# Swapping residues in an antibody against a cold-shock protein

The target is a cold-shock DNA-binding domain protein from Alphaproteobacteria.

Target sequence (residues unprefixed): MTIGTVKFFNTDKGYGFIAPENGGNDSFVHFSAVQQAGMATLSKDQRLSYEVETDRRGKQSAINLASA

Starting antibody Fv (heavy chain H:, light chain L:, each numbered sequentially): VH: EVQLLESGGGLVQPGGSLRLSCAASGFTFSKYILSWVRQAPGKGLEWVSSINGGSSNIYYADSVKGRFTISRDNSKNTLYLQMNSLRAEDTAVYYCAREPRPLSSDPSDGDVWGQGTTVTVSS VL: QAVLTQPASLSASPGASASLTCTLRSGIRVRLYYIYWYQQKPGSPPQYLLRYLSDDYKQQGSGVPSRFSGSKDASANAGILLISGLQSEDEADYYCMIWYNGAQVFGGGTKLTVL

Computed backbone of the complex, before any changes:
């Protein structure tokens, strides 16, 4: 489990990035993960808990989002 | 092998209660979103409720809000559905489902369904 | 207006291809959603076939043959399940699903007949 804040979320492209609060690489977050978390969208600076998974392209992605 | 096994269905009168269980094995239970999905006789699929690994994100279909409670016990690898104030329209086969890991392309992280347990609400 | 709309039935010949559609309601853009597909045979639970967001983000279900594939038709605002090389065992009900605001929303299902 990782805690971080939303850097941005682009609703037209359906993705954004989350910066971990303890440092490290930003995590990609897709709109589908936001919808599965019951959230309509994400806002800049929103604080979240999440897990990081590596997708088939080797990209680290945020999943299991929850309000922190 | 990933397995989900529902139990606790039966015949109950309107206004009654039942508690469904779903025993899970073959995967790290606490890492997955779990859902209950039901199917009335001769009808399509209807989502009932979902719960995340930490039980911090819990959602219900409008048709069951206030009457049904989803919960999980990660130490026992078990998902529950407490159904109160049952109605005739709650008659269905109830399926337990493991949701795929978001954004995974690995088939082993895919969606898995149990065999279902039948709930009949009848006078 | 239903969130997801599927035709009630579809017929196709053995060895041919079937294209099953799952149309999203106006205002819900198909491009942004994983479209999940399930097969259900009489007397059996639904089985996960696959989900498709894009060619870079898709997932085949365990043991599901590659002749099952997903795609999208953006102009029709629809997800597509393509079944090639149809076999008699492909005769079943097919459901699509999306996660929409914390809920799973299913289509009404398509009965595929292989004649």
């Amino acid at each position: 489990m990782t805690i971080g804040t939303v850097k941005f979320f682009n609703t037209d492209k359906g993705y954004g990035f989350i910066a971990p609060e303890n440092g490290g690489n930003d995590s990609f977050v897709h709109f589908s993960a936001v919808q599965q978390a019951g959230m309509a969208t994400l806002s800049k600076d929103q604080r979240l808990s999440y897990e990081v998974e590596t997708d088939r392209r080797g990209k680290q992605s945020a999943i299991n989002l929850a309000s922190a | 092998e990933v397995q989900l096994l529902e139990s606790g269905g039966g015949l109950v009168q309107p206004g009654g209660s039942l508690r469904l269980s779903c025993a899970a094995s073959g995967f790290t239970f606490s890492k997955y979103i779990l859902s209950w999905v039901r199917q009335a006789p001769g009808k399509g699929l209807e989502w009932v409720s979902s719960i995340n690994g930490g039980s911090s994100n819990i959602y219900y279909a409008d048709s069951v809000k206030g009457r049904f409670t989803i919960s999980r016990d990660n130490s026992k690898n078990t998902l529950y559905l407490q159904m109160n104030s049952l109605r005739a329209e709650d008659t269905a086969v109830y399926y337990c489902a493991r949701e795929p890991r978001p954004l995974s392309s690995d088939p082993s992280d895919g969606d898995v369904w149990g065999q279902g347990t039948t709930v009949t609400v009848s006078s | 207006q239903a969130v997801l709309t599927q035709p009630a039935s579809l017929s196709a010949s053995p060895g041919a291809s079937a294209s099953l559609t799952c149309t999203l309601r106006s205002g819900i853009r198909v491009r942004l959603y994983y479209i999940y597909w399930y097969q259900q045979k009489p007397g059996s639970p639904p089985q996960y076939l696959l989900r498709y967001l894009s060619d870079d983000y898709k997932q085949q279900g365990s043991g599901v043959p590659s002749r099952f594939s997903g795609s999208k038709d953006a102009s029709a605002n629809a997800g597509i399940l393509l079944i090639s090389g149809l076999q008699s065992e492909d005769e079943a009900d097919y459901y699509c699903m999306i996660w929409y605001n914390g809920a799973q929303v299913f289509g009404g299902g398509t009965k595929l007949t292989v004649l």

All structures and binding effects here are computed predictions, not experimental measurements.

## Round 1: H:N57R/L:N101P

Problem: In the computational model, does H:N57R/L:N101P tighten or loosen the complex?

Solution: It loosens the modelled complex. In the parent sequence, the best design so far, H:Asn57 in CDR-H2 hydrogen-bonds to the backbone of target Leu65, and the backbone of L:Asn101 in CDR-L3 bonds to Gln35. Arginine may be too long, and proline restricts the backbone, but the variant cannot be placed reliably enough to check either idea.

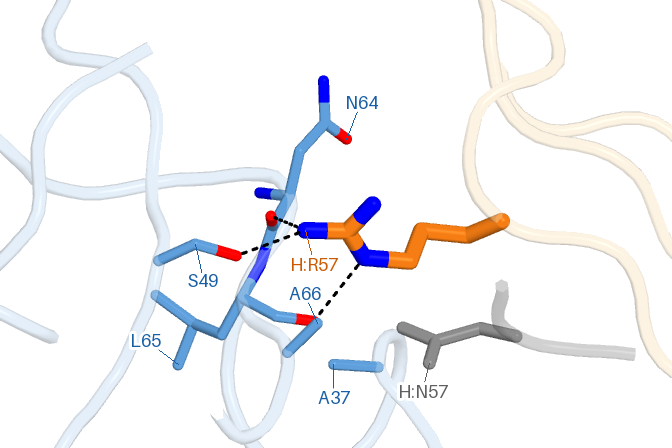
H:N57R near Asn64, Leu65 and Ala66, with the old side chain gray, the new one orange and target residues blue. Throughout, dashed lines are the polar contacts of just the one model drawn; the text follows the consensus of the predictions, so the two can differ.

## Round 2: H:N57D/L:D56G

Problem: What does H:N57D/L:D56G do to predicted binding?

Solution: It impairs predicted binding. Aspartate lacks the amide donor that H:Asn57 can offer the Leu65 backbone, while glycine removes the CDR-L2 side chain that forms a salt bridge with target Arg57. Without a dependable pose, the cause stays open.

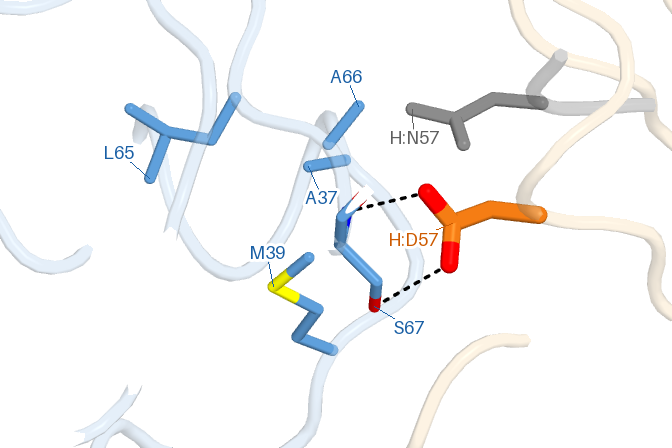
H:N57D beside target Ala37, Leu65 and Ala66.

## Round 3: H:G53N/H:L103M

Problem: What is the expected binding outcome of H:G53N/H:L103M?

Solution: Probably improved binding, and both swaps enter the parent sequence. H:Asn53 in CDR-H2 hydrogen-bonds to Asn64, where glycine had no lasting contact. In CDR-H3, H:Leu103 lay against His30, whereas methionine only grazes Ser32. The L:Tyr36 bond to Gln36 also disappears. The new hydrogen bond plausibly outweighs these losses, though neither swap is tested alone.

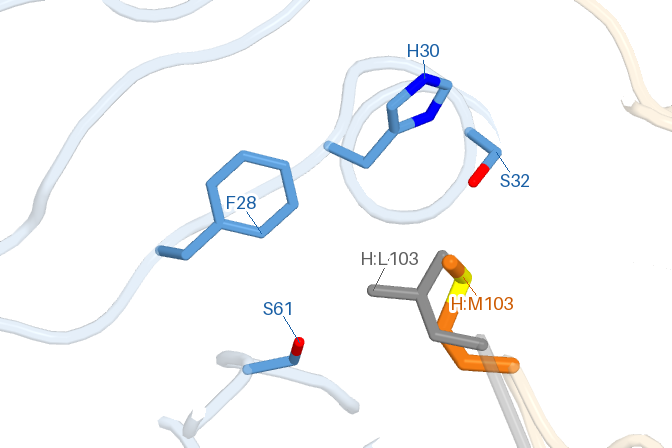
H:L103M with target Phe28, His30, Ser32 and Ser61.

## Round 4: H:N53E/H:N57K/L:L53N/L:G102N

Problem: Does H:N53E/H:N57K/L:L53N/L:G102N tighten or loosen the modelled complex?

Solution: It loosens the modelled complex greatly. Four contacts are at risk: the bonds from H:Asn53 to Asn64 and H:Asn57 to Leu65, the packing of L:Leu53 against His30, and the backbone pairing of L:Gly102 with Gln35. Long, charged side chains may be poor substitutes for short amides, but no trustworthy pose emerges to show what gives way.

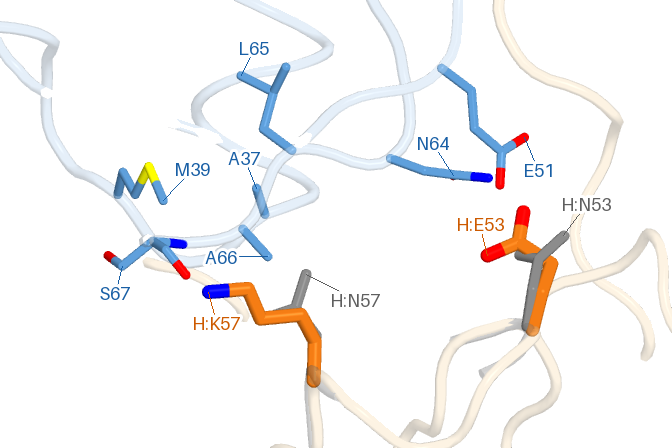
H:N53E/H:N57K, overlaid on the parent sequence's pose, near target Glu51, Asn64 and Leu65.

## Round 5: L:D55L/L:D56A

Problem: How does L:D55L/L:D56A affect computed binding?

Solution: It leaves computed binding about the same, so the parent sequence stays. L:Asp55 only brushed Arg56, but L:Asp56 formed salt bridges with both Arg56 and Arg57. Neither replacement holds a contact. The bridges may be worth little overall, as often happens when water competes for charged groups.

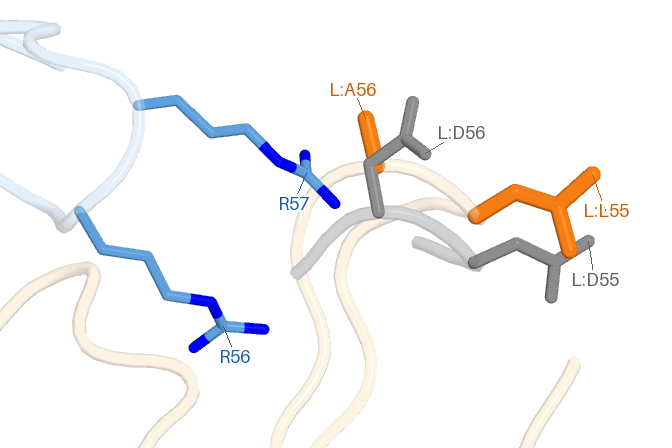
L:D55L/L:D56A opposite target Arg56 and Arg57.

## Round 6: L:D56E/L:N101D

Problem: What binding outcome is expected from L:D56E/L:N101D?

Solution: Probably unchanged binding, and neither swap is kept. L:Glu56 retains the packing and salt bridge with Arg57 but gives up Arg56. L:Asp101 still bonds to Gln35 through its backbone, a contact that does not require an asparagine side chain.

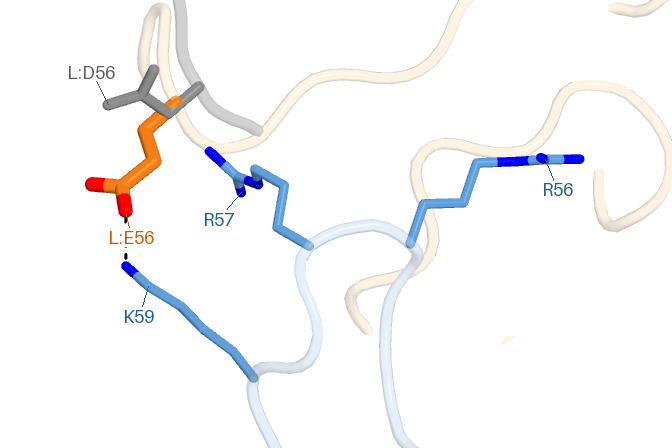
L:D56E with target Arg56, Arg57 and Lys59.

## Round 7: H:I33N/L:L32I

Problem: In the model, does H:I33N/L:L32I make the complex tighter or looser?

Solution: Neither; the modelled complex is about as stable, and the parent sequence stands. In CDR-H1, H:Asn33 trades isoleucine's packing on Gln36 for a hydrogen bond to Asn64. In CDR-L1, L:Ile32 keeps leucine's contact with Phe31 and adds Lys13 and Gly14. H:Asn53 also gains a bond to Glu51. The contacts do not explain why these additions bring no benefit.

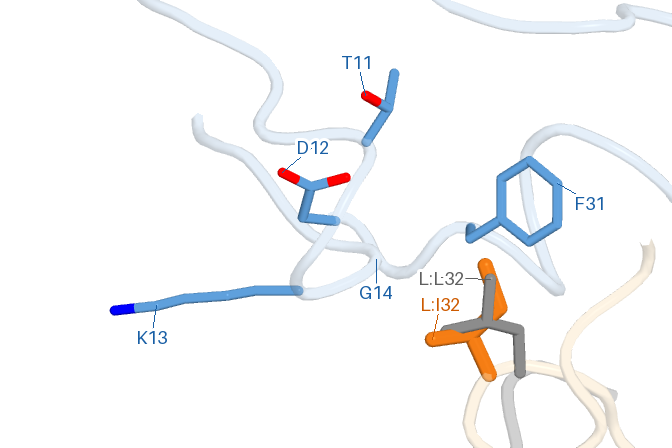
L:L32I near target Lys13, Gly14 and Phe31.

## Round 8: H:I33Q/L:Y33W/L:Y34I/L:D56Q

Problem: What does H:I33Q/L:Y33W/L:Y34I/L:D56Q do to predicted binding?

Solution: It impairs predicted binding. H:Gln33 merely skims Gln36 and Asn64, where isoleucine rested on Gln36. L:Trp33 keeps tyrosine's contact with Phe31 but loses Gln35, and L:Ile34 still meets Ser32. L:Gln56 exchanges the salt bridges for a backbone bond to Arg56.

Elsewhere, H:Asn53 bonds to Glu51, H:Glu99 bonds to Gln36 and H:Arg101 reaches Ile63. Poorer packing on the target's helical Gln35 and Gln36 may outweigh these gains, although no single swap can be blamed.

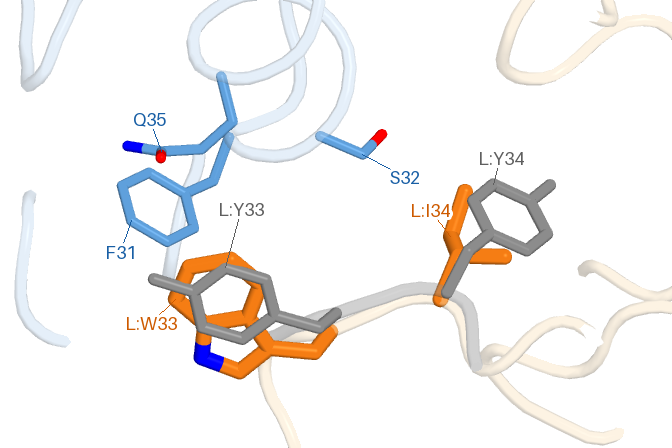
L:Y33W/L:Y34I against target Phe31, Ser32 and Gln35.

## Round 9: H:R101Y/L:R29Y

Problem: What is the expected binding outcome of H:R101Y/L:R29Y?

Solution: Probably diminished binding. H:Arg101 in CDR-H3 formed a salt bridge with Glu53; tyrosine instead lies against Glu53 and Ile63. L:Arg29 in CDR-L1 engaged both the charge and the backbone of Asp12, and its replacement makes no stable contact. Two target acids lose positive partners, and aromatic packing apparently cannot compensate.

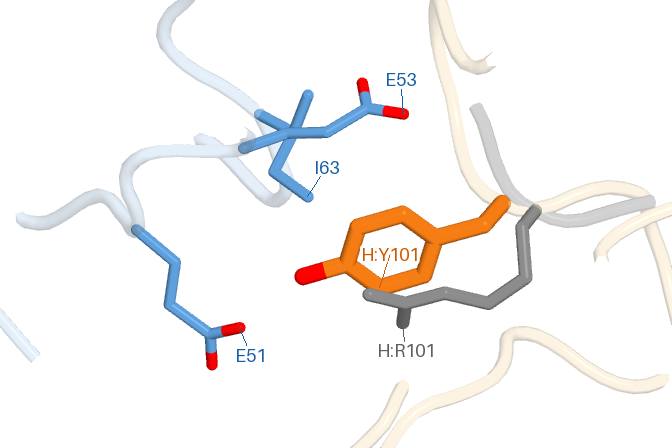
H:R101Y with target Glu51, Glu53 and Ile63.

## Round 10: L:W99I/L:Y100H

Problem: Does L:W99I/L:Y100H tighten or loosen the computed complex?

Solution: It tightens the computed complex, and both CDR-L3 swaps are carried forward. L:Ile99 packs against Gln36 as tryptophan did, with less bulk. L:His100 hydrogen-bonds to Gln35, which tyrosine scarcely reached, and H:Glu99 gains a bond to Gln36. Together the swaps seem to satisfy the helix's two glutamine amides better.

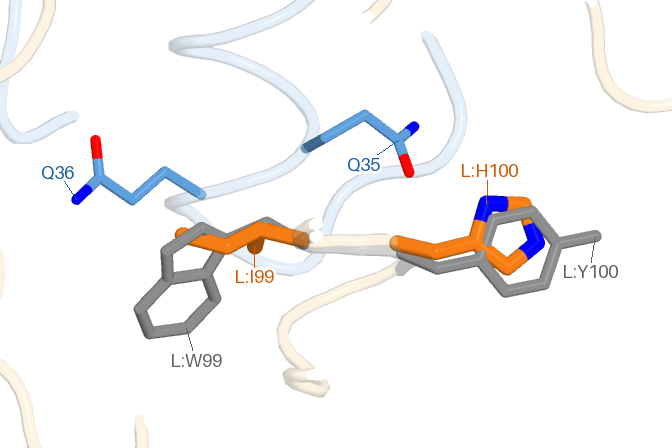
L:W99I/L:Y100H beside target Gln35 and Gln36.

## Round 11: H:N57Y/L:Y33L

Problem: How does H:N57Y/L:Y33L affect predicted binding?

Solution: It severely impairs predicted binding. H:Tyr57 touches Met39 and Ala66 and hydrogen-bonds to Ser67, but abandons asparagine's bond to the Leu65 backbone. L:Leu33 holds Phe31 while losing Gln35. The original contacts may matter more than the new ones, though the two swaps' effects cannot be separated.

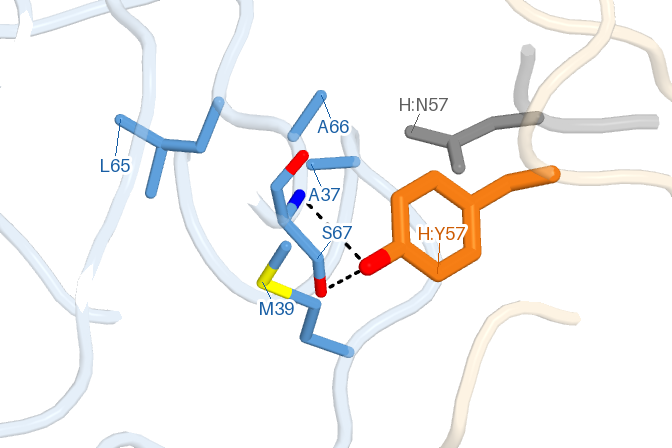
H:N57Y among target Met39, Leu65, Ala66 and Ser67.

## Round 12: H:N57W/L:L32W

Problem: What binding outcome is expected from H:N57W/L:L32W?

Solution: Binding is expected to be greatly diminished. H:Trp57 preserves the Leu65 bond and adds packing on Gln36 and Ala37. L:Trp32 spreads from Phe31 onto Asp12, Lys13 and Gly14, while L:Arg29 loses its bond to the Asp12 backbone. These contacts hardly account for so large a drop; two bulky rings may strain the fit.

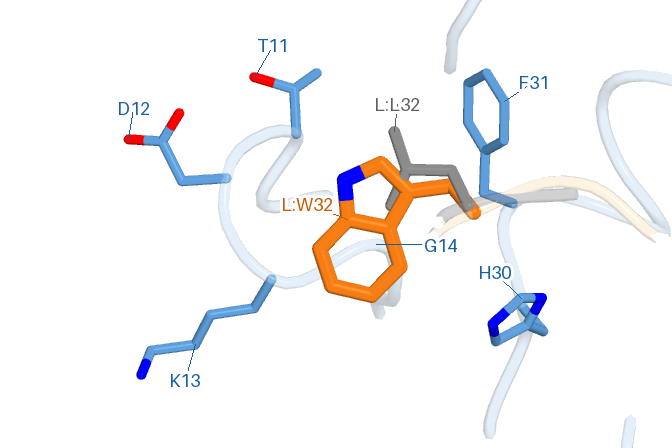
L:L32W near target Asp12, Lys13, Gly14 and Phe31.

## Round 13: H:S56T

Problem: In the model, does H:S56T tighten or loosen the complex?

Solution: Neither; modelled binding is essentially unchanged, and serine stays. Both side chains only graze Ala66 from CDR-H2, so the extra methyl group seems to have little to do. L:Arg29 picks up a salt bridge with Asp12 without evident benefit.

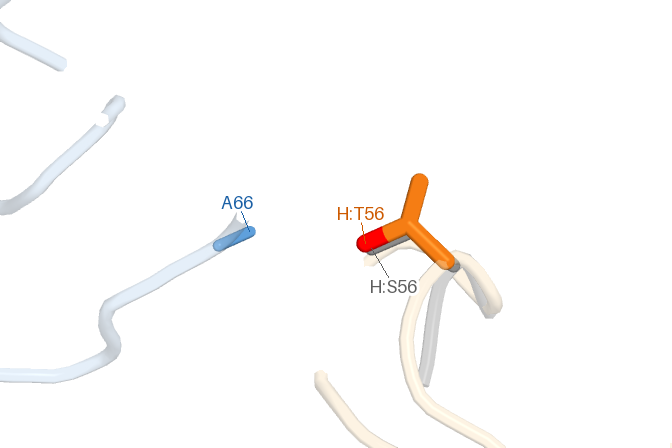
H:S56T next to target Ala66.

## Round 14: H:P102L

Problem: What does H:P102L do to predicted binding?

Solution: It enhances predicted binding and joins the parent sequence. Proline in CDR-H3 contacted Gln36 and Ile63. Leucine spans Ser32 and Ala33 on the helix and Ile63 on a strand, probably filling the space between them with nonpolar surface. H:Met103 now settles on Ser61 and Ile63, L:Arg29 gains a salt bridge with Asp12, and H:Glu99 loses its Gln36 bond. As the only swap, H:P102L earns the credit.

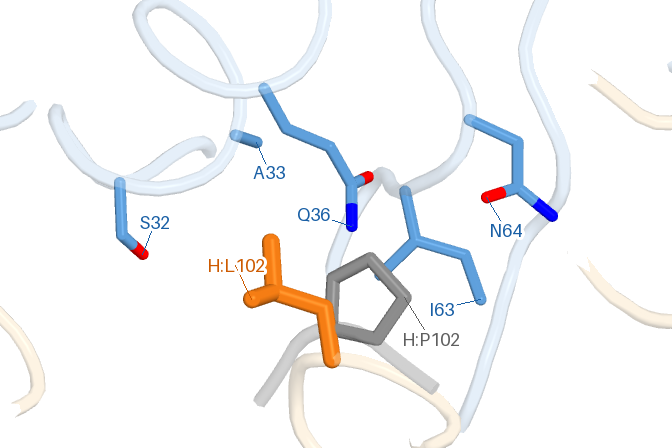
H:P102L among target Ser32, Ala33, Gln36 and Ile63.

## Round 15: L:L32Q/L:Y57L

Problem: What is the expected binding outcome of L:L32Q/L:Y57L?

Solution: Probably diminished binding. L:Gln32 stays on Phe31 and adds a bond to the Thr11 backbone, but L:Arg29 loses both links to Asp12. In CDR-L2, L:Tyr57 lay against target Asp55 and hydrogen-bonded to it and Lys59. Leucine has no hydroxyl and only brushes Asp55 and Arg57. Losses at either site could contribute.

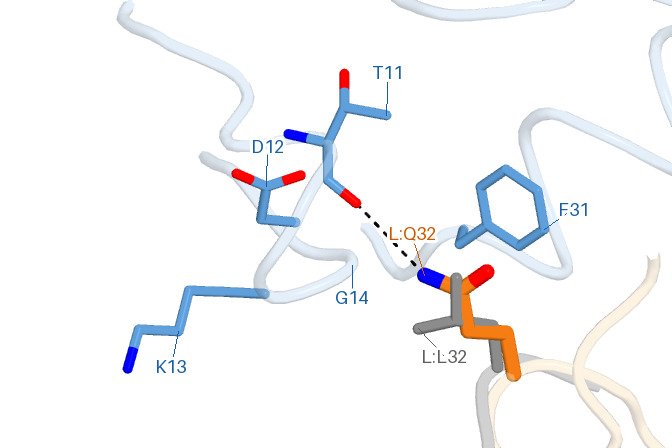
L:L32Q with target Thr11, Asp12 and Phe31.

## Round 16: H:E99Q/H:S105W/L:R29K/L:N101L

Problem: Does H:E99Q/H:S105W/L:R29K/L:N101L tighten or loosen the modelled complex?

Solution: It tightens the modelled complex, and all four swaps are kept. H:Trp105 in CDR-H3 covers target Asp55 and Arg56, where serine hardly reached Arg56. L:Leu101 retains the backbone bond to Gln35 and adds packing on Ala40. H:Gln99, like glutamate, only skims Gln36, while L:Lys29 loses arginine's hold on Asp12. The added packing is a likely source of the gain, but no swap is isolated.

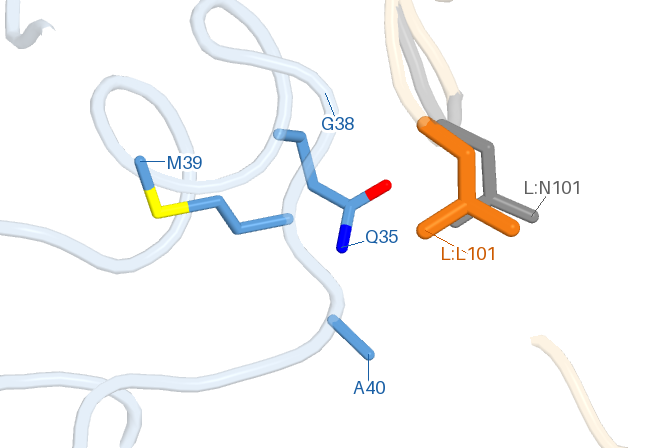
L:N101L near target Gln35, Gly38, Met39 and Ala40.

## Round 17: H:L102Y

Problem: How does H:L102Y affect computed binding?

Solution: It impairs computed binding, so leucine stays. Tyrosine keeps the packing on Ser32, Ala33 and Ile63 and adds hydrogen bonds to Ser32 and the Ala33 backbone. However, L:Tyr34 loses contact with Ser32. The larger, more polar ring may crowd a site that leucine fills comfortably.

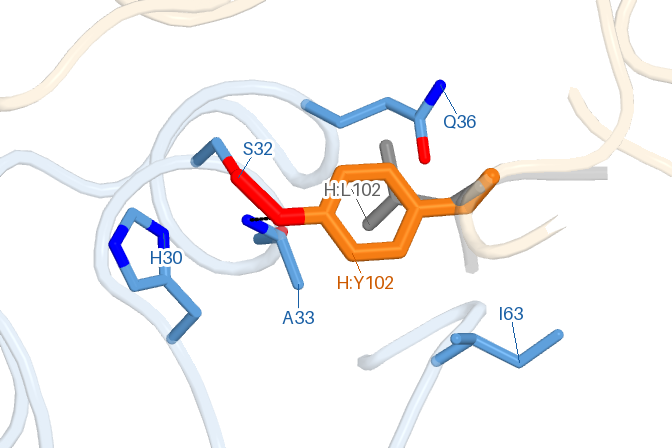
H:L102Y among target Ser32, Ala33 and Ile63.

## The resulting design

The best design comes from round 16 and is predicted to bind far better than the start. It carries H:G53N/H:E99Q/H:P102L/H:L103M/H:S105W and L:R29K/L:W99I/L:Y100H/L:N101L.

Final sequence: VH: EVQLLESGGGLVQPGGSLRLSCAASGFTFSKYILSWVRQAPGKGLEWVSSINNGSSNIYYADSVKGRFTISRDNSKNTLYLQMNSLRAEDTAVYYCARQPRLMSWDPSDGDVWGQGTTVTVSS VL: QAVLTQPASLSASPGASASLTCTLRSGIKVRLYYIYWYQQKPGSPPQYLLRYLSDDYKQQGSGVPSRFSGSKDASANAGILLISGLQSEDEADYYCMIIHLGAQVFGGGTKLTVL

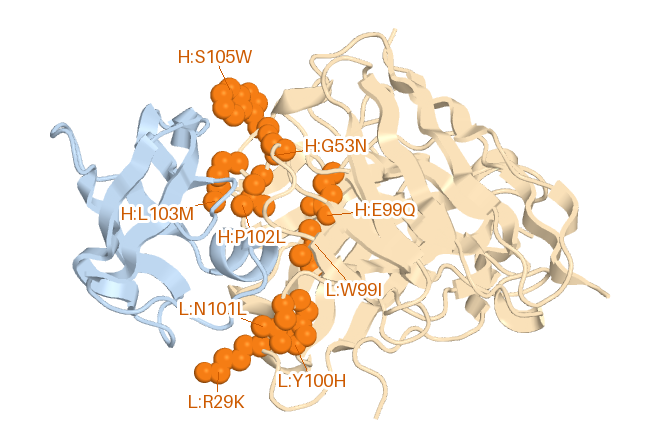
The whole final complex, with the target pale blue, the binder pale orange and side chains that differ from the start as orange spheres.

## What this target wants from a binder

In CDR-H3, the predictions favor a medium-sized aliphatic side chain against Ser32, Ala33 and Ile63: H:Leu102 beats both proline and tyrosine in single swaps. Grouped swaps give less direct support for positive H:Arg101 facing Glu51 and Glu53, flexible H:Met103 on Ile63, and broad H:Trp105 over Asp55 and Arg56.

Around the target helix, the favored design combines packing with hydrogen bonds. L:Leu32 and L:Tyr33 cover Phe31, while H:Ile33 and L:Ile99 meet Gln36. L:His100 and the backbones of L:Leu101 and L:Gly102 bond to Gln35, with that leucine also reaching Ala40.

The predictions also favor keeping the small, neutral amide of H:Asn57 at the Leu65 backbone. Every charged or aromatic replacement fares worse, though always alongside other swaps. With the same caveat, they discourage replacing L:Tyr33 or L:Tyr57. The L:Asp56 salt bridges appear dispensable. Above all, they argue against adding bulk merely to gain contacts, since a larger ring can touch more of the target while predicted binding falls.